# Shaping a minibinder for a Pseudomonas DUF3077 domain-containing protein

The target is a DUF3077 domain-containing protein from an unclassified Pseudomonas.

Target sequence: MKQLPPEIASKNVTHGELFELFSPLEDAIVKLTSAALDLAVVHRNHSDDEQIQALGESAFEELKGVIELLKTYGDTKGRILLNAGAQKNE

Starting binder: NLESEIKPIVRAIVLFYADDDEELVEIFEKKLTKKVKKILKEIEEKKKDDDDDDDDDDDKDELLYRAVEYVNGYATFEFLDVKLEIAEDEDKKN

Every structure and outcome here is a computer prediction, not a lab measurement.

## 1. Is predicted binding gained or reduced with I39V, D50Q and K83R?

Gained. On the binder's third helix, Lys83 already hydrogen-bonds to target Ser34 and forms a salt bridge with Asp38. Arginine keeps both, while its broader tip and longer reach let it bond to Ser34's backbone and lie against Leu37. In helix 2, Val39 only grazes the target and Gln50 stays clear. Arg83 is the likeliest contributor, though it isn't tested alone. All three mutations enter the current lead.

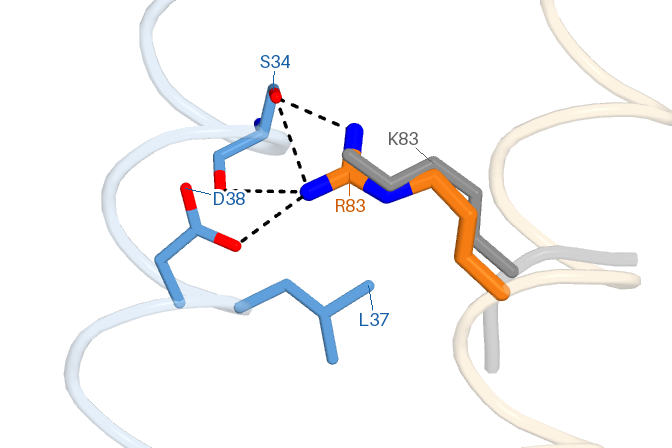
K83R beside target Ser34, Leu37 and Asp38, with the old side chain gray, the new one orange and target residues blue. Each close-up shows one of several predicted models, with close polar atoms joined by dashes; some don't hold up in repeat predictions, and the text doesn't count them.

## 2. Are A87P and E88H a predicted upgrade?

No, a downgrade. Late in binder helix 3, Ala87 touches target Val41 and Phe60 and bonds to Asn45 through its backbone. Proline loses all of this and may distort the helix. Binder His88 meets Val41, giving up glutamate's hold on Phe60 and Lys64. The lead stays.

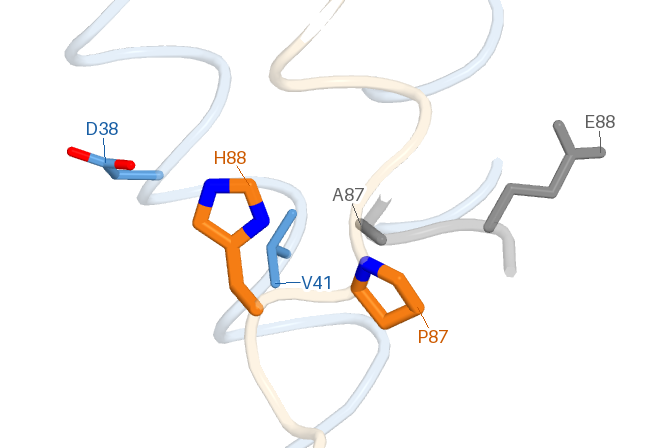
E88H and A87P near target Asp38 and Val41, with the old binder laid onto the new pose.

## 3. Would swapping the current lead for the S4G, K47L, Y74D variant improve our predicted hit?

No, a setback. Binder positions 4 and 47 make no lasting contact either way. In helix 3, however, Tyr74 covers target Lys71, Gly74 and Asp75. Aspartate retains only the glycine contact and puts a negative charge near Asp75, so lost coverage and repulsion are plausible causes.

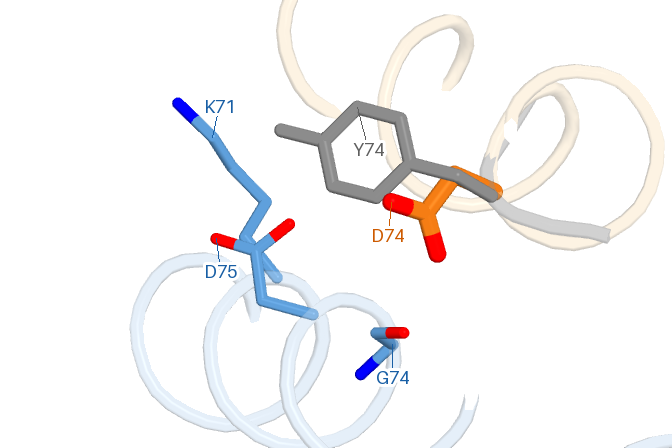
Y74D with target Lys71, Gly74 and Asp75.

## 4. Is predicted binding gained or reduced with F77Y and I86L?

Neither; it's about unchanged, so we keep the lead. Midway along binder helix 3, Phe77 nestles among target Val30, Leu70, Lys71, Tyr73 and Gly74. Tyrosine preserves those contacts and drops one with Glu26, suggesting the site tolerates a hydroxyl on the ring. Binder position 86 stays off the interface.

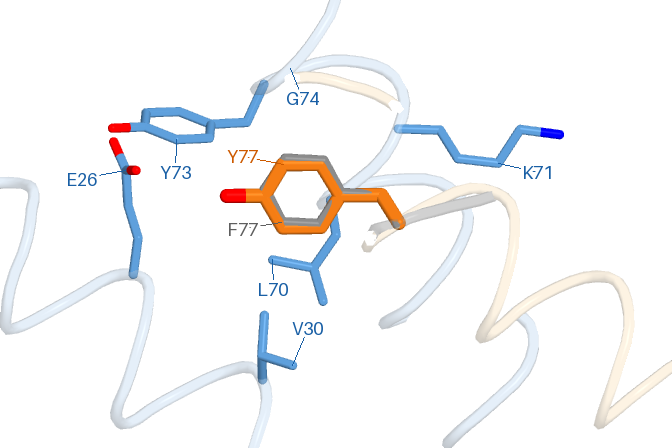
F77Y among target Glu26, Val30, Leu70, Lys71, Tyr73 and Gly74.

## 5. Are Y74E, F77Q and D81K a predicted upgrade?

No, a large downgrade, with no reliable binding arrangement to inspect. Binder helix 3 loses two aromatic rings to polar side chains. Its Asp81, formerly paired with target Lys71, now carries the same charge as that lysine. Any of these could hurt.

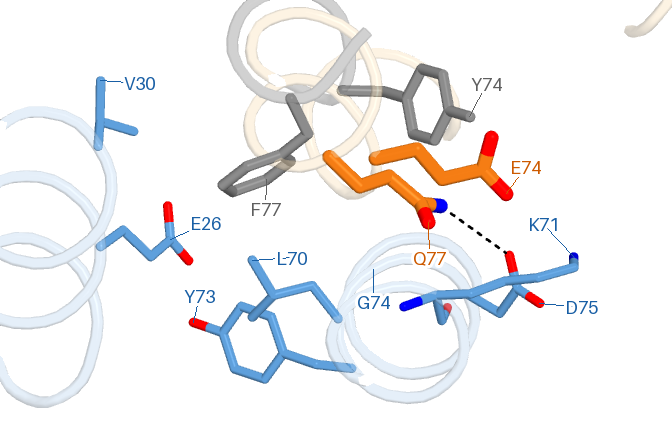
F77Q and Y74E with target residues including Val30, Tyr73 and Asp75.

## 6. Would swapping the current lead for the Y70W, F77Y variant improve our predicted hit?

No, it's a lateral change, and we leave it. Tyr70, in binder helix 3, hydrogen-bonds to target Asp75 and rests across Gly78, Arg79 and Leu82. Tryptophan keeps only the Gly78 contact but bonds to the target's Gly74 backbone. Binder Tyr77 behaves as before. A different large ring apparently serves at 70, even without the Asp75 bonds.

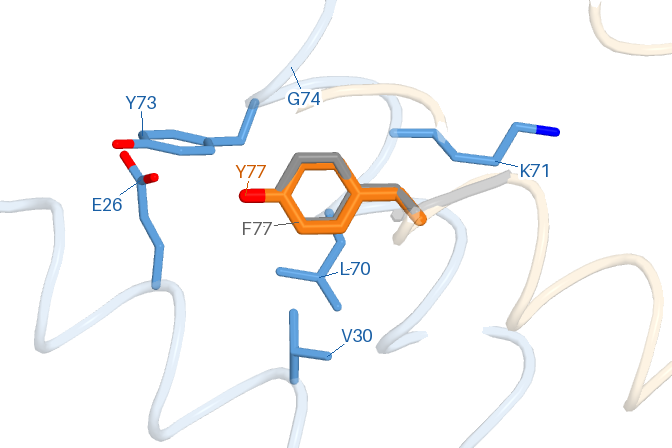
F77Y with target residues including Val30, Leu70 and Tyr73.

## 7. Is predicted binding gained or reduced with L84F and E88R?

Neither, so the lead stands. In binder helix 3, Phe84 meets the same largely greasy patch as leucine: target Leu37, Phe60, Leu63, Lys64 and Ile67. Binder Arg88 stays against Phe60 and loses the Lys64 salt bridge, while its backbone bonds to Arg44. Both seem tolerated, although opposing effects could cancel.

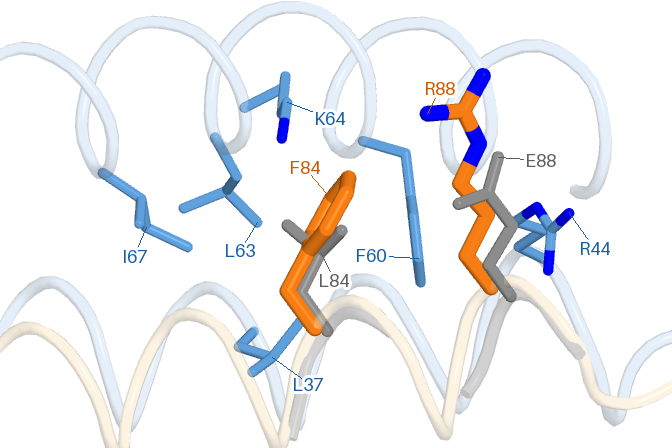
L84F and E88R with target residues including Leu37, Arg44, Phe60 and Lys64.

## 8. Are K35A and E42F a predicted upgrade?

No, a steep downgrade. Binder helix 2 forms salt bridges from Lys35 to target Asp75 and from Glu42 to target Arg79. Both vanish, and Phe42's new contact with target Leu82 apparently cannot compensate. Contacts from the binder's Tyr70, Tyr74 and Phe77 also thin out.

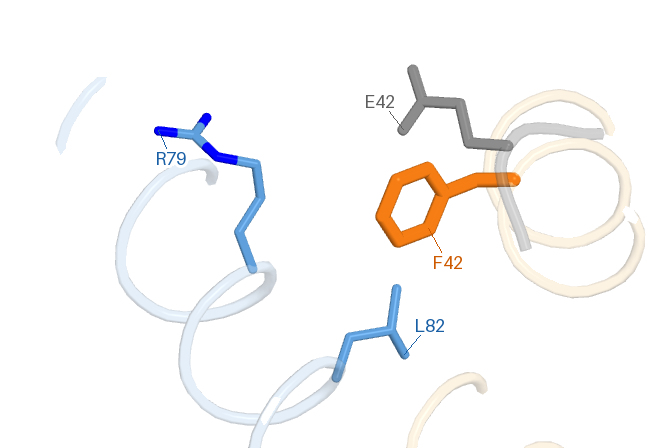
E42F beside target Arg79 and Leu82.

## 9. Would swapping the current lead for the Y70L, D81L, L84E variant improve our predicted hit?

No, a major setback, and the binder cannot be placed with confidence. Its third helix loses the ring at 70 and Asp81's salt bridge to target Lys71. Glu84 also offers a charge to the hydrophobic patch around target Phe60, which is probably costly, though the effects can't be separated.

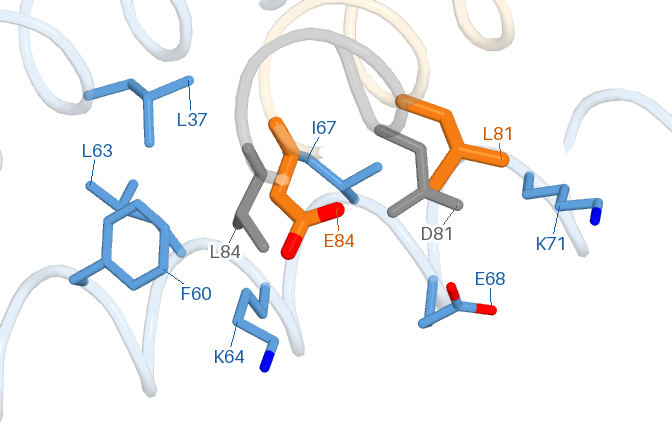
L84E and D81L with target residues including Phe60, Ile67 and Lys71.

## 10. Is predicted binding gained or reduced with R83Q and D91E?

Reduced. The shorter, neutral Gln83 on the binder only brushes target Ser34 and Leu37, losing arginine's hydrogen bonds and its Asp38 salt bridge. In the binder's tail, Glu91 keeps aspartate's pairing with target Arg44 but approaches the similarly charged Glu57. Either change could contribute.

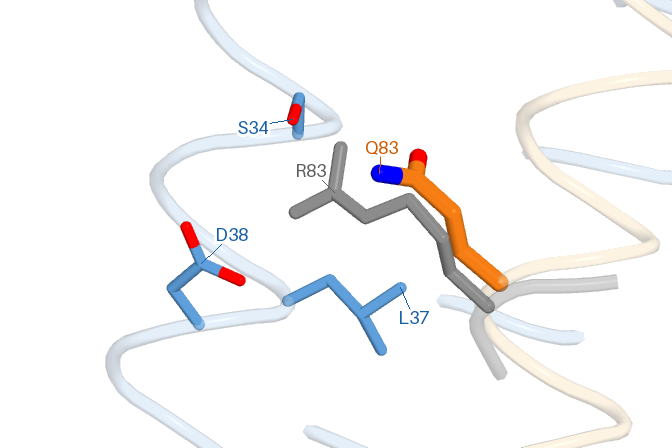
R83Q beside target Ser34, Leu37 and Asp38.

## 11. Are Y70E, F77L and E88Q a predicted upgrade?

No, a severe downgrade that leaves the docking uncertain. The binder loses its rings at 70 and 77, plus the charge that paired Glu88 with target Lys64. Glu70 might also repel target Asp75. Step 7 tolerates losing the Lys64 pairing, so the ring substitutions look more suspect.

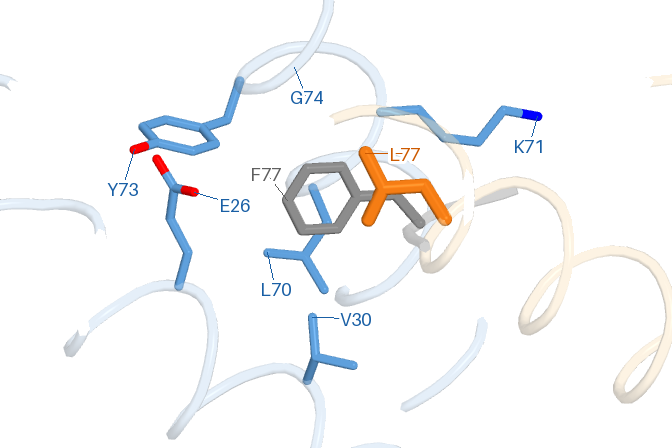
F77L with target residues including Val30, Leu70 and Tyr73.

## 12. Would swapping the current lead for the L84V, A87K variant improve our predicted hit?

No, a setback. Binder Val84 is too short to keep leucine's contacts with target Leu63 and Ile67. Binder Lys87 still touches target Val41 and Phe60 but loses the backbone bond to Asn45. Since leucine and phenylalanine both suit 84, valine may underfill the site.

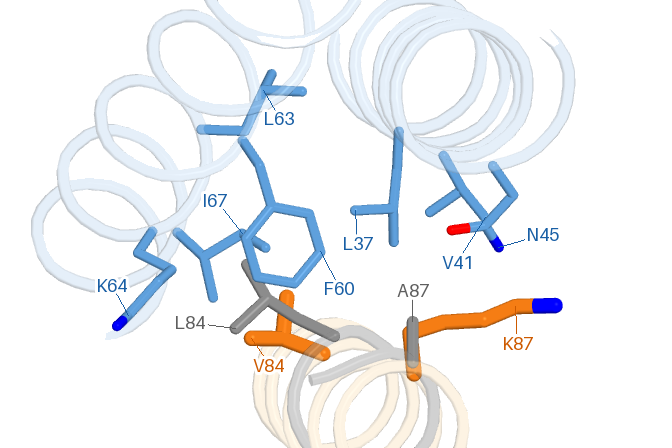
L84V and A87K with target residues including Val41, Asn45, Leu63 and Ile67.

## 13. Is predicted binding gained or reduced with F77I, L80F and E90Q?

Sharply reduced. Binder Ile77 reaches only target Leu70 and Lys71, abandoning the rest of the ring's site. One turn along, Phe80 keeps leucine's contacts with target Thr33, Ser34 and Ile67 and adds Val30 and Leu70. Binder Gln90, in the tail, merely skims the target. Extra contact at 80 seemingly cannot replace the ring at 77, and may itself crowd the fit.

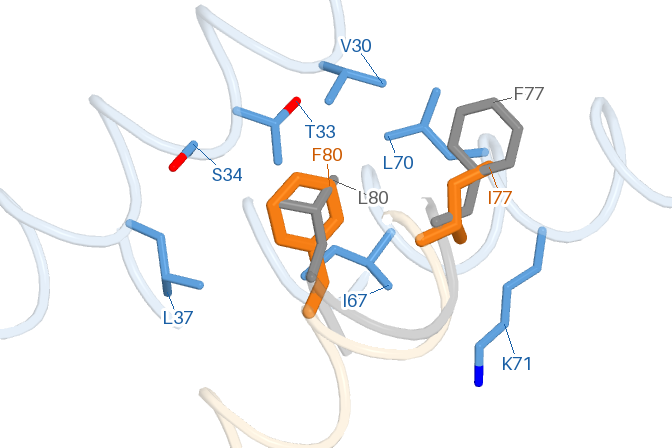
L80F and F77I with target residues including Val30, Thr33, Ile67 and Leu70.

## 14. Are V39R, L80M and N94Y a predicted upgrade?

No, a large downgrade, with no trustworthy complex. Binder Val39, which grazed target Leu82, becomes long and charged. Leu80 becomes a more flexible methionine, and the previously unengaged last residue gains a ring. The old contacts don't reveal the cause.

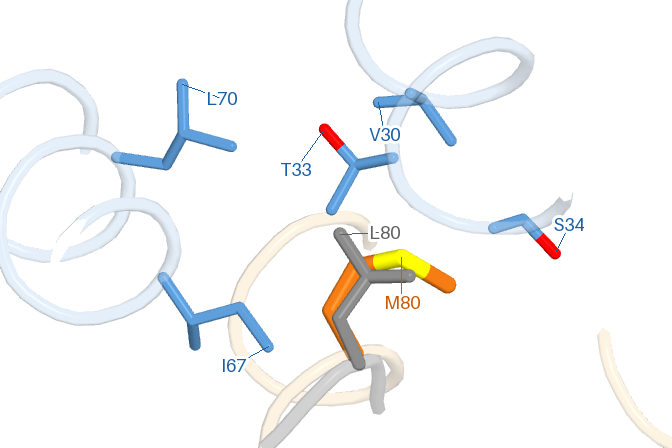
L80M with target Val30, Thr33, Ser34, Ile67 and Leu70.

## 15. Would swapping the current lead for the E42F, L80E variant improve our predicted hit?

No, a major setback, again without a dependable placement. Binder Phe42 cannot form glutamate's salt bridge with target Arg79. Binder Glu80 brings a charge to where leucine lay against target Thr33 and Ile67, a likely poor match. E42F also appears in step 8, but never alone.

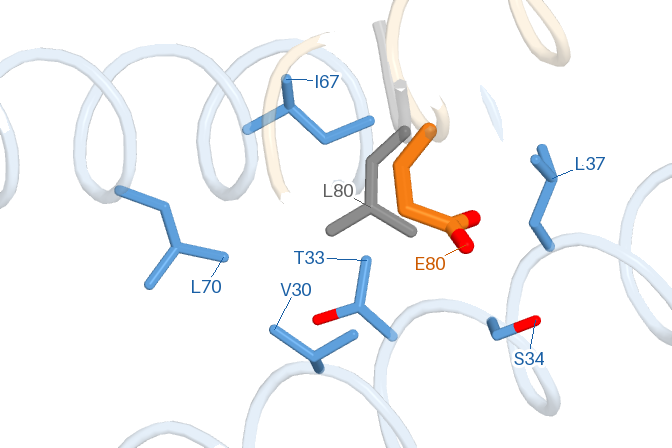
L80E with target residues including Thr33, Ser34 and Ile67.

## 16. Is predicted binding gained or reduced with E78S and E88D?

Reduced. In binder helix 3, Ser78 loses glutamate's salt bridge to target Lys71. The shorter Asp88 still touches target Phe60 but no longer pairs with Lys64. Given step 7, the loss at 78 may matter more, but neither is isolated.

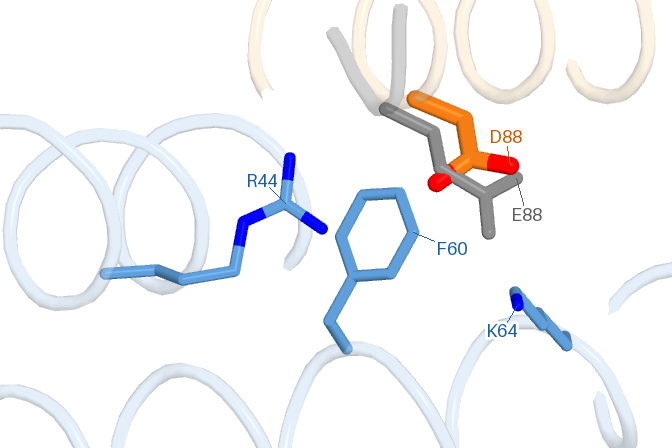
E88D near target Arg44, Phe60 and Lys64.

## 17. Are R66L and T76P a predicted upgrade?

Yes, an upgrade. Both sit in binder helix 3 at the interface's edge. Arg66 brushes target Leu82 and Gly85, and leucine also grazes Leu81, plausibly suiting these nonpolar neighbors. Pro76, like threonine, just skims target Val30.

Elsewhere, binder Leu80 gains contact with Val30, while Tyr70 loses its bond to the target's Asp75 backbone and Phe77 leaves Glu26. These small shifts don't clearly explain the gain, especially as proline usually strains helices. Both mutations join the current lead.

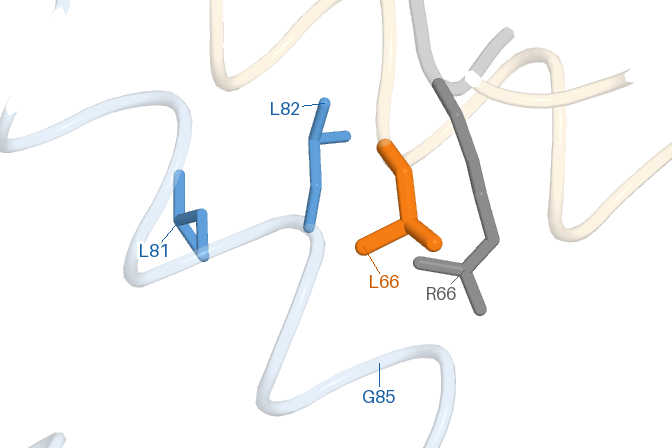
R66L beside target Leu81, Leu82 and Gly85.

## 18. Would swapping the current lead for the Y70T, F77M, R83N variant improve our predicted hit?

No, a severe setback, with no convincing docked arrangement. The binder loses both rings, along with Arg83's charge and reach toward target Asp38. Their combined removal probably leaves too little to anchor helix 3.

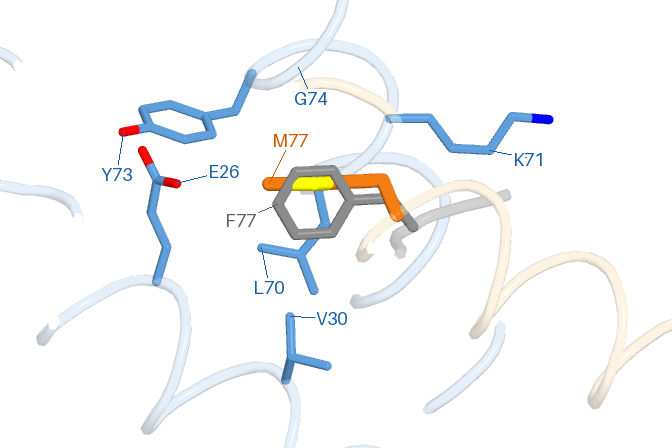
F77M with target residues including Val30, Leu70 and Tyr73.

## What this target wants

The best design comes from step 17 and carries I39V, D50Q, R66L, T76P and K83R. It is predicted to bind better than the start, through a confidently modelled interface.

Final binder: NLESEIKPIVRAIVLFYADDDEELVEIFEKKLTKKVKKVLKEIEEKKKDQDDDDDDDDDKDELLYLAVEYVNGYAPFEFLDVRLEIAEDEDKKN

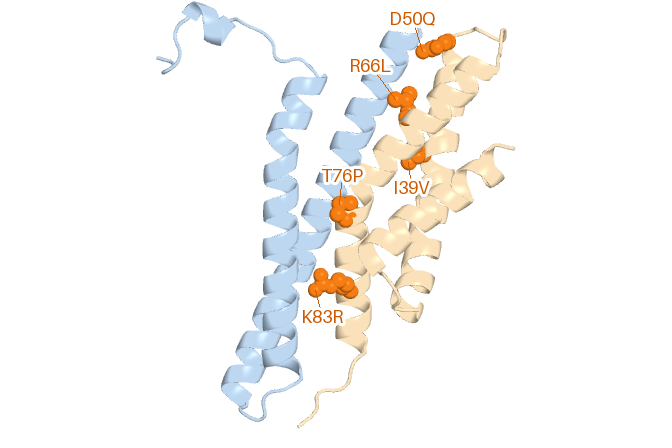
The final complex, with the target pale blue, the binder pale orange and side chains that differ from the start as orange spheres.

The predictions favor a third binder helix with large rings at 70 (tyrosine or tryptophan), 74 (tyrosine) and 77 (phenylalanine or tyrosine). Further along, they favor leucine at 80, leucine or phenylalanine at 84, and alanine at 87, facing the target's largely hydrophobic stretch from Val30 to Phe60.

Around that core, they favor complementary charges: binder Arg83 with target Asp38, binder Glu78 and Asp81 with target Lys71, and, from helix 2, binder Lys35 and Glu42 with target Asp75 and Arg79. Position 88 appears to accept glutamate or arginine.

Since mutations always come in groups, the warnings are inferences. The predictions argue against removing the rings, putting acids at 70, 74, 80 or 84, shrinking 83 or 84, placing proline at 87, or giving up the helix 2 salt bridges.